Designing a minibinder against a PqqD family protein

A glutamine on one of the target's strands sat in the middle of this site, with more strand residues on one side and a greasy patch between helices on the other. The target was a PqqD family protein from a Gammaproteobacteria bacterium, and the binder was a 93-residue miniprotein. All structures here were computer models, and the binding outcomes were predictions drawn from them, with nothing measured.

Target sequence: MYPKQRDGITIQAVGDEMVVLDQDNDQIHQLNATASLILSHCDGEQSELMIADELVRQFDIDQGAAISDVQNAIVQLRELALVH

Starting binder: NLSEKSKRAYIYTRNLGKDFPKDADEFFELIEKYPDDENYSVYARLYEETAEKKGVSKEELKEFIKKKAKEKGGSAKEAVKLLVDLLNELENQ

A model of the two together, with the target as the first chain:
């Protein structure tokens, strides 16, 4: 299942980073530029590989590293209930 | 240029009832005192960008947000929510 932002969170871009407010869990999250780009592509229409390709393009990093980083980030985002 | 470690996805989570400043006064004190600290820098930028977009000084914005947050209990949670909502509204005008 492709990752998708949960409807109950408030996302605010701040430069290339994000503040994510989750009032259901009484939490606030700070995402760096890489995590922010990943979350911004969690629209239910893109695979982890497609998101990783975007990281390669935007940050000029190794594809293997991008895939690993996206996989780890999505696991974390799901554990935090920020994405489905 | 960032190090390879700083280019990896990073998420820093705070529990608003435990790990976050207890009220709006403390919230603004911390983001003003530590604007470049990785624990506060995004909130300092949120504050600065919101003041810029609204066309007011940071001091004017701070007093406005403190007043509005006080109407809702005065917590730091309410202050940051008001900043987020205000910046979002200003960007979508």
């Amino acid at each position: 299942m492709y990752p998708k932002q949960r409807d109950g969170i408030t996302i605010q871009a701040v430069g290339d980073e994000m503040v994510v407010l989750d009032q259901d869990n009484d939490q606030i999250h700070q995402l760096n530029a890489t995590a922010s780009l990943i979350l911004s592509h969690c629209d239910g229409e893109q695979s982890e590989l497609m998101i990783a390709d975007e990281l390669v393009r935007q940050f000029d990093i190794d594809q293997g590293a991008a895939i690993s980083d996206v996989q780890n980030a999505i696991v974390q985002l799901r554990e935090l209930a920020l994405v489905h | 240029n960032l190090s390879e470690k700083s280019k990896r996805a990073y998420i820093y989570t705070r529990n608003l009832g435990k790990d976050f400043p207890k009220d709006a006064d403390e919230f603004f004190e911390l983001i003003e005192k530590y604007p470049d600290d990785e624990n506060y820098s995004v909130y300092a930028r949120l504050y600065e960008e919101t003041a810029e977009k609204k066309g007011v000084s940071k001091e004017e914005l701070k007093e406005f947000i403190k007043k509005k947050a006080k109407e809702k209990g005065g917590s730091a949670k309410e202050a940051v929510k008001l900043l987020v909502d205000l910046l979002n509204e200003l960007e979508n005008q």

The binder's N-terminal loop initially ran along target residues Asp26 to Asn32, pairing backbone to backbone, while its second and fourth helices covered the neighboring strands. A script chose the swaps, all in the binder. Each mutant was built on and compared with the incumbent, the best design so far.

Mutant 1. T13F, Y43K and R45F were predicted to be severely damaging. Binder Thr13 had hydrogen-bonded to target His29, whereas phenylalanine lay against target Leu31, Leu77 and Leu80. Lys43 lost the tyrosine's packing on target Val19 and Ile28, and Phe45 gave up a salt bridge to target Glu17. The binder shifted and lost some backbone pairing, which the new greasy contacts apparently could not offset.

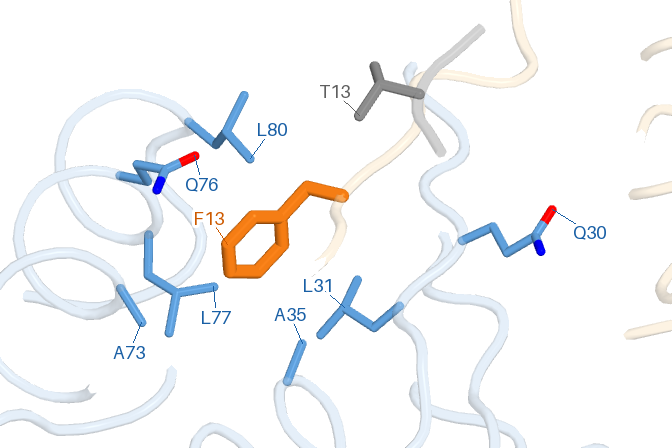
T13F near target Leu31, Leu77 and Leu80, with the old binder laid onto the new pose, the old side chain gray, the new one orange and target residues blue. These views use one predicted model apiece and draw its polar contacts as dashes; the text counts only contacts that most of the models share.

Mutant 2. With K7L, I11Y and L46Y, the binder underperformed badly in silico. The model could not place it reliably, so its new contacts were unknown. Binder Ile11 had nestled against target Leu31, Gln76 and Leu77, and binder Leu46 against target Val14. Tyrosine may have been too bulky at either spot.

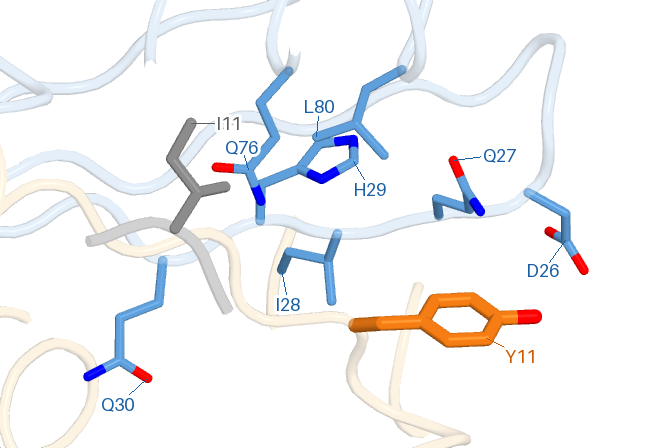
I11Y, with the mutant laid onto the earlier design's pose, beside target His29, Gln30, Gln76 and Leu80.

Mutant 3. R14H, G17S and R45K were predicted to impair binding. His14 kept the backbone pairing with target Ile28, Ser17 only grazed target Asp26, as glycine had, and Lys45 preserved the salt bridge to target Glu17. Binder Asn15 lost its hydrogen bond to target Gln27, but the contacts otherwise offered little explanation.

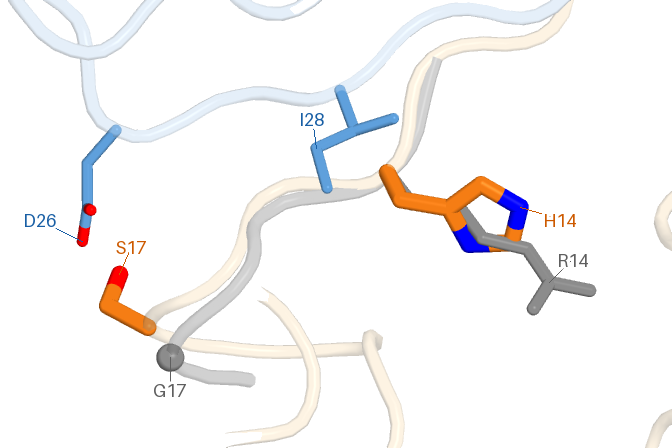
R14H and G17S beside target Asp26 and Ile28.

Mutant 4. The combination of I11Y, E38V and L87P was predicted to be strongly deleterious. Tyr11 touched more of the target's greasy patch than isoleucine had, but Val38 lost a backbone hydrogen bond to target Gln30. Pro87 still touched target Gln12, while binder Asn88 and Glu91 lost their bonds to it, perhaps because proline disturbed the helix.

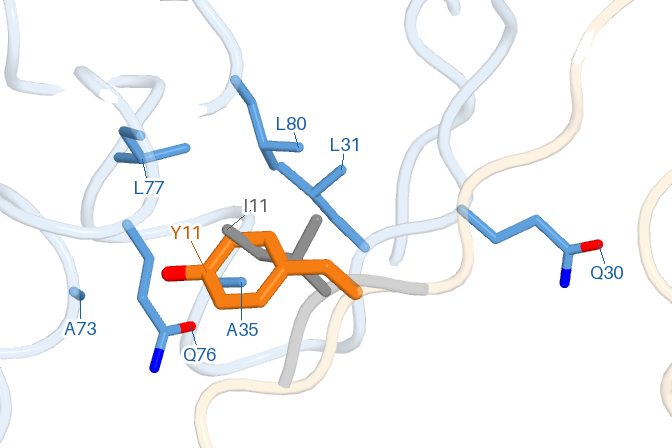
I11Y among target Leu31, Ala35, Gln76, Leu77 and Leu80.

Mutant 5. F20A, V84A and E91Q were predicted to impair binding sharply. Gln91 kept a hydrogen bond to target Gln12, and Ala84 now packed on that residue. Ala20, however, lost the ring's contact with target Ile28, and binder Leu16 came away from target Asp26. Trimming two hydrophobic side chains may have left the loop poorly supported.

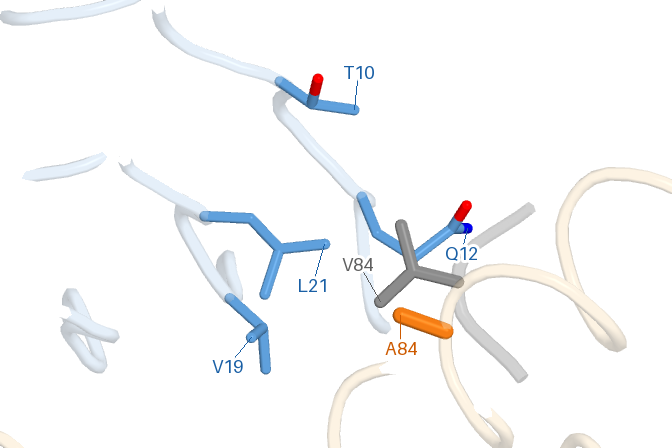
V84A facing target Thr10, Gln12, Val19 and Leu21.

Mutant 6. K7A, L87I and E91N underperformed the incumbent in silico. Ala7 lost the backbone hydrogen bond to target Thr34, though binder Ser6 picked one up. Ile87 packed on target Gln12 as leucine had, but the shorter Asn91 scarcely reached it, and binder Asn88 lost its backbone bond there. Weaker anchoring at Gln12 was one plausible cost.

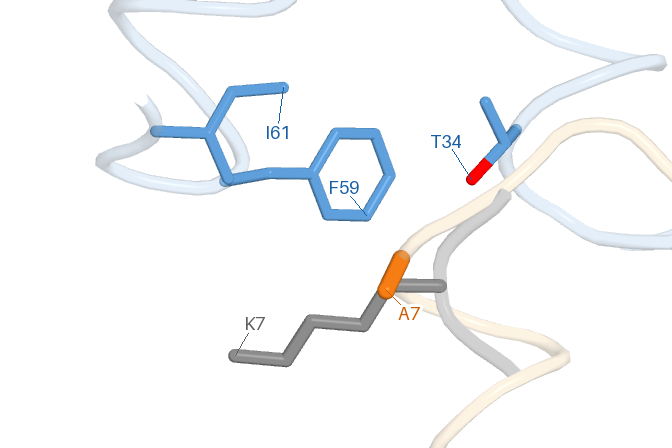
K7A near target Thr34, Phe59 and Ile61.

Mutant 7. R8W, Y10W and V80S were predicted to be damaging. Both tryptophans kept the backbone bonds to target Asn32 and added packing, Trp8 on target Ser68 and Asp69, Trp10 on target Gln30. Ser80 all but lost valine's contact with target Ile28, and binder Tyr43 left target Val19. Hydrophobic cover on the strands may have mattered more than the added rings.

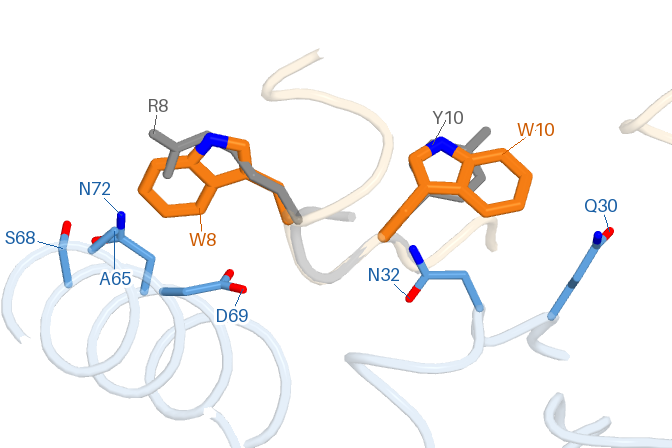
Y10W and R8W with target Gln30, Asn32, Ser68 and Asp69.

Mutant 8. For S41Q, R45Y and E91N, the prediction was strongly deleterious. Gln41 lost serine's faint touch on target Gln30, Tyr45 traded the salt bridge to target Glu17 for packing on target Val14, and Asn91 again fell short of target Gln12. Binder Phe20, Val42 and Tyr43 also shed hydrophobic contacts, suggesting a generally looser fit.

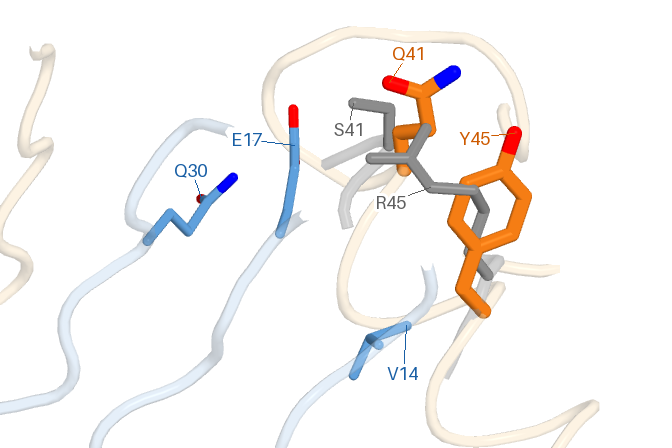
R45Y and S41Q beside target Val14, Glu17 and Gln30.

Mutant 9. Y10R, Y43K and L46I underperformed by a wide margin in silico. Arg10 retained the contacts with target Asn32, and Ile46 added target Val19 to its packing on Val14. Lys43 hydrogen-bonded to target Gln30 but abandoned Val19 and Ile28, while binder Leu16 lost target Asp26. A charged side chain was probably a poor cover for that nonpolar surface.

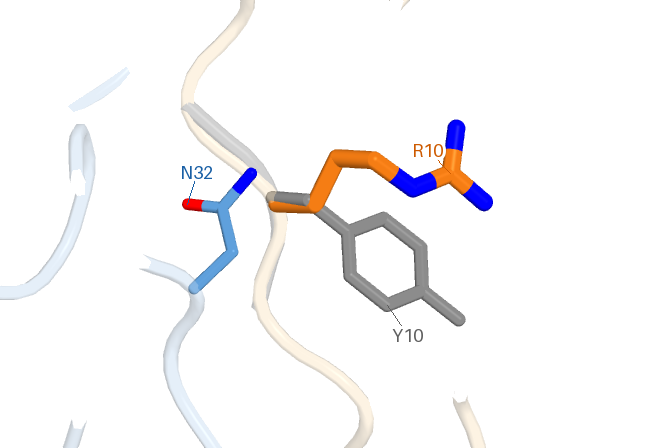
Y10R next to target Asn32.

Mutant 10. A9L, Y12F and R14E were predicted to be neutral. Leu9 packed on target Ala73 in place of Thr34 and Ala35, and lost the backbone bond to target Asp69. Phe12 and Glu14 kept their pairing with target Gln30 and Ile28. Those bonds used the main chain, which likely explained why even a charge reversal was accommodated.

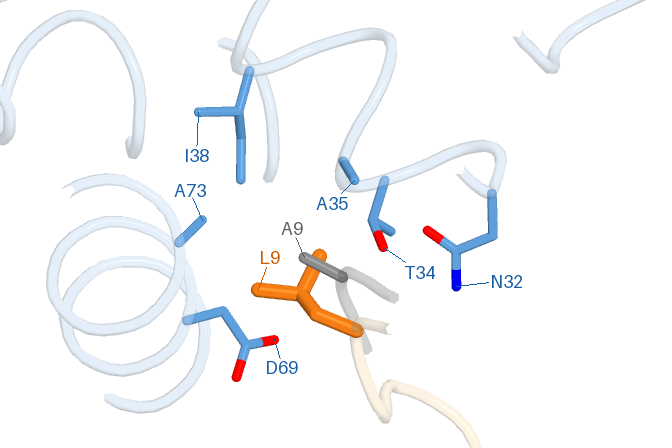
A9L among target Thr34, Ala35, Asp69 and Ala73.

Mutant 11. The swaps R8Q, Y12T and E38P were predicted to be tolerated, with no real gain or loss. Gln8 and Thr12 preserved the backbone bonds to target Asn32 and Gln30, again suggesting some freedom in the side chains. Pro38 lost its predecessor's backbone bond to Gln30, while binder Ile11 gained contact with target Leu80.

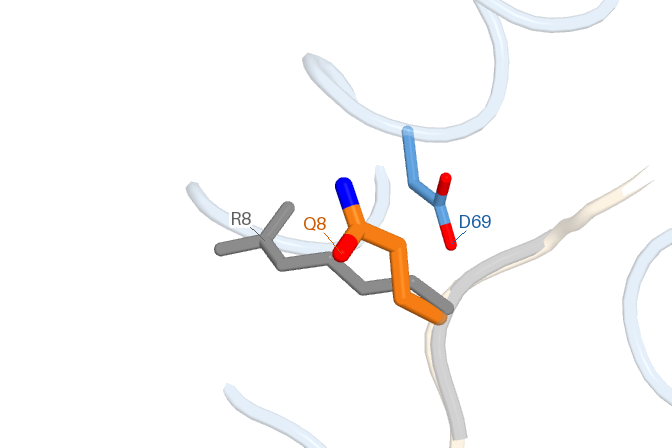
R8Q near target Asp69.

Mutant 12. N39W, Y43F and V80I ran level with the incumbent in silico. Trp39 only brushed target Gln30, like the asparagine before it. Phe43 stayed on target Val19 but left Ile28, which Ile80 still covered. Keeping both positions hydrophobic seemed sufficient, even though binder Leu16 lost its hold on target Asp26.

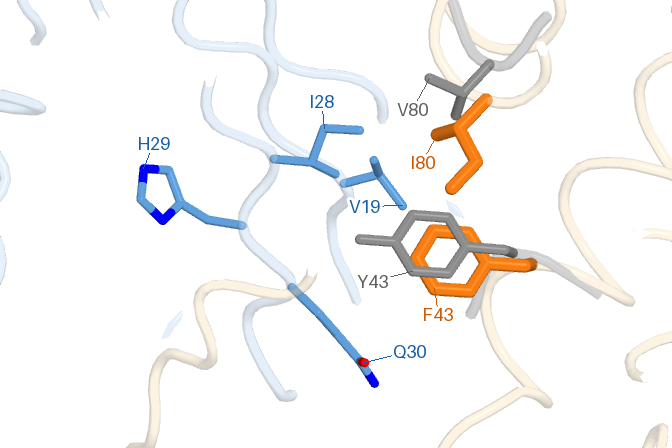
Y43F and V80I over target Val19 and Ile28.

Mutant 13. K7N, A9E and K81L were predicted to be deleterious. Leu81 packed on target Leu21 and Gln23 as lysine had. Asn7 lost target Thr34, Glu9 lost alanine's contacts with Thr34, Ala35 and Asp69, and the binder residues between and after them gave up backbone bonds to target Asn32. Glutamate probably fitted poorly in a largely nonpolar niche beside an aspartate.

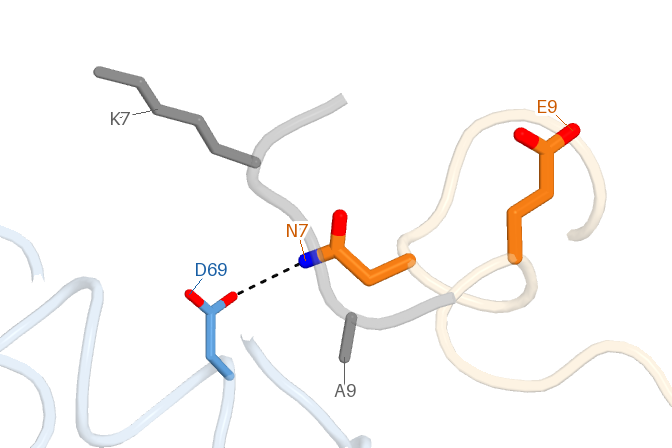
A9E and K7N near target Asp69, with the old binder laid onto the new pose.

Mutant 14. S6Y, Y12P and R14L were predicted to improve binding, and all three were carried forward in a new incumbent. Binder Ser6 had made no lasting contact, but tyrosine packed on target Thr34, Phe59 and Ile61 and hydrogen-bonded to target Asp69. Pro12 packed on target Gln30 instead of pairing with its backbone, and Leu14 lost the pairing with target Ile28. Binder Ile11 gained target Ala35 and Leu80. Tyr6 offered an appealing explanation, a ring for the greasy residues and a hydroxyl for the acid, but it was never tested alone.

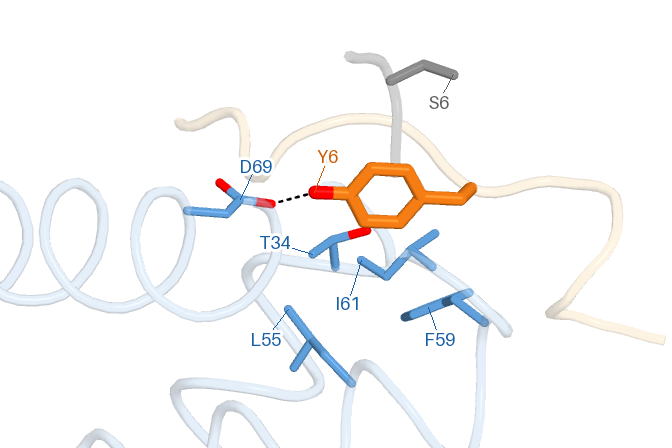
S6Y with target Thr34, Phe59, Ile61 and Asp69, the old binder laid onto the new pose.

Mutant 15. A9K, P12L and K18H underperformed the new incumbent in silico. Lys9 made a backbone bond to target Asn32 but lost alanine's contacts with target Thr34, Ala35 and Asp69. Leu12 restored backbone pairing with target Gln30, yet binder Asn39 and Val42 lost their bonds to it. His18, like lysine, stayed clear of the target. Position 9 seemed to suit a positive charge no better than a negative one.

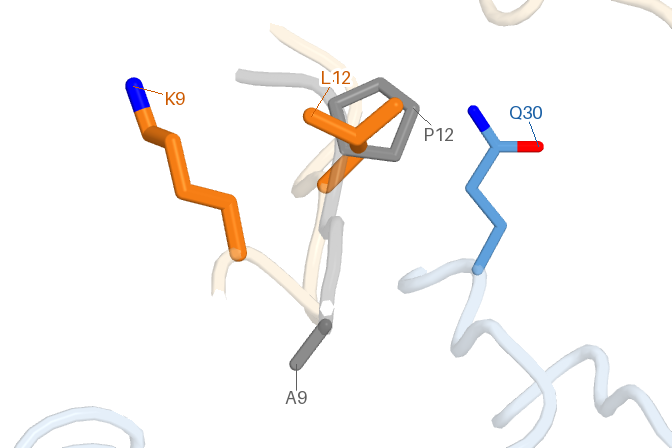
A9K and P12L with target Gln30, the old binder laid onto the new pose.

Mutant 16. P12A, N15R and K77L were predicted to impair binding. Ala12 paired with the backbone of target Gln30 but lacked proline's packing, and Arg15 lost asparagine's faint touch on target Gln27. Leu77 still packed on target Ile28 but gave up lysine's salt bridge and hydrogen bond to target Asp26. Losing that charge pair, or proline's stiffness, could have accounted for the decline.

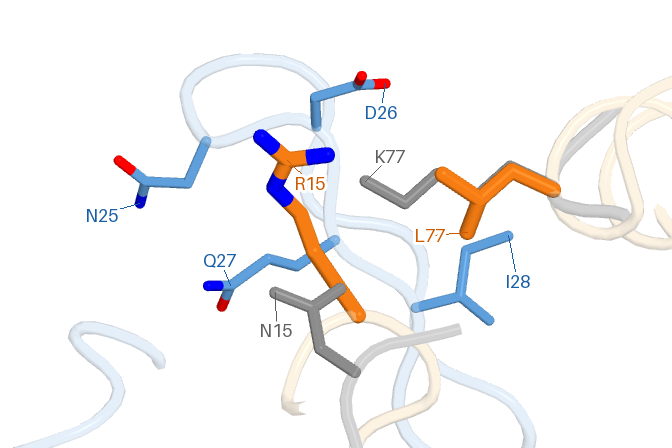
K77L and N15R near target Asp26, Gln27 and Ile28.

Mutant 17. R8E, A9E and Y43R were predicted to be highly damaging. Glu8 lost target Asn32 and Asp69, and Glu9 made only a backbone bond to target Thr34. Arg43 bonded to target Gln30 but no longer packed on Val19 or Ile28. The binder shifted, plausibly because Asp69 repelled the new acids while the strands lost their aromatic cover.

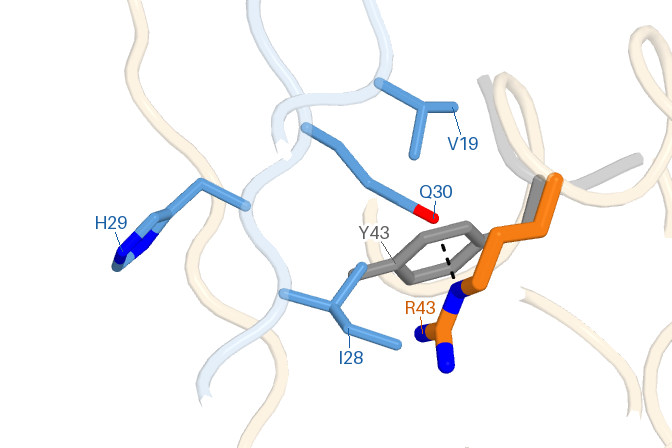
Y43R beside target Val19, Ile28 and Gln30.

Mutant 18. With Y10I, I11N and E91I, the predicted effect was deleterious. Ile10 exchanged its bonds to target Asn32 for a backbone bond to target Gln76. Asn11 lost the packing on target Leu31, Ala35, Leu77 and Leu80, and Ile91 lost the hydrogen bond to target Gln12. A polar amide was probably a poor match for the leucine-lined patch.

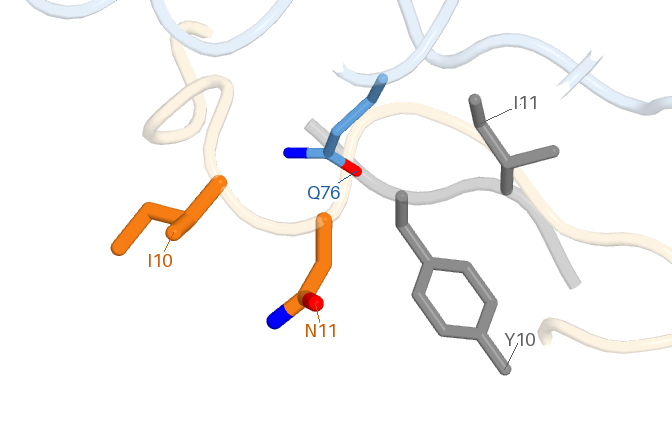
I11N and Y10I near target Gln76, with the old binder laid onto the new pose.

Mutant 19. K7H, A9P and N88Q outperformed the incumbent in silico and were all kept. His7 preserved the backbone bond to target Thr34. Pro9 lost alanine's hydrogen bond to target Asp69 but extended its packing from Thr34 and Ala35 to Ile38, Asp69 and Ala73. Gln88 hydrogen-bonded to target Gln12, which asparagine had by then only grazed. A compact ring filling the niche and a longer amide spanning the gap could both have helped.

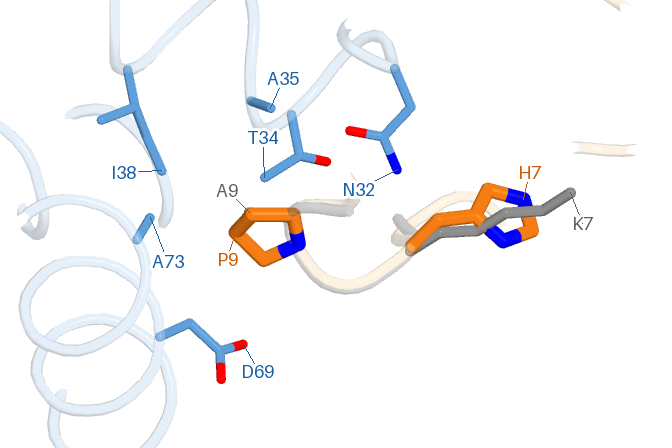
A9P and K7H with target Thr34, Ala35, Ile38, Asp69 and Ala73.

Mutant 19 was the best design overall, carrying S6Y, K7H, A9P, Y12P, R14L and N88Q. It was predicted to bind far better than the start, and its interface was modeled with confidence. In that model, binder Pro12 and Leu14 both paired with the target's backbone.

Final binder: NLSEKYHRPYIPTLNLGKDFPKDADEFFELIEKYPDDENYSVYARLYEETAEKKGVSKEELKEFIKKKAKEKGGSAKEAVKLLVDLLQELENQ

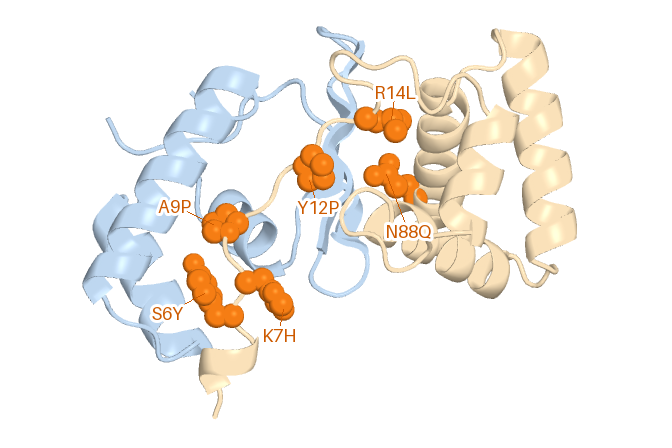
The final complex, with the target pale blue, the binder pale orange and side chains that differ from the start as orange spheres.

So what did this target want? Swaps always came in groups, so preferences at single positions remained inferences. The predictions favored a binder loop that paired with the target backbone from Ile28 to Asn32 while reaching nonpolar side chains toward the helices. That meant tyrosine at binder position 6 against target Phe59 and Ile61, a compact uncharged residue such as proline at 9, and isoleucine at 11 against target Leu31 and Leu77. The best design also kept Tyr10 and Thr13, and had proline at 12, although that position and 14 accepted varied side chains.

Over the target's strands, the predictions favored an aromatic ring at binder position 43 and hydrophobic residues at 80 and 84, covering target Val19, Leu21 and Ile28. Around the rim they favored binder Arg45 opposite target Glu17, lysines at 77 and 81 near target Asp26, and long polar side chains at 88 and 91 for target Gln12. They argued against charges at binder positions 9 and 43, tyrosine or asparagine at 11, aromatics at 45, proline in the helix at 87, and stacking acids beside target Asp69.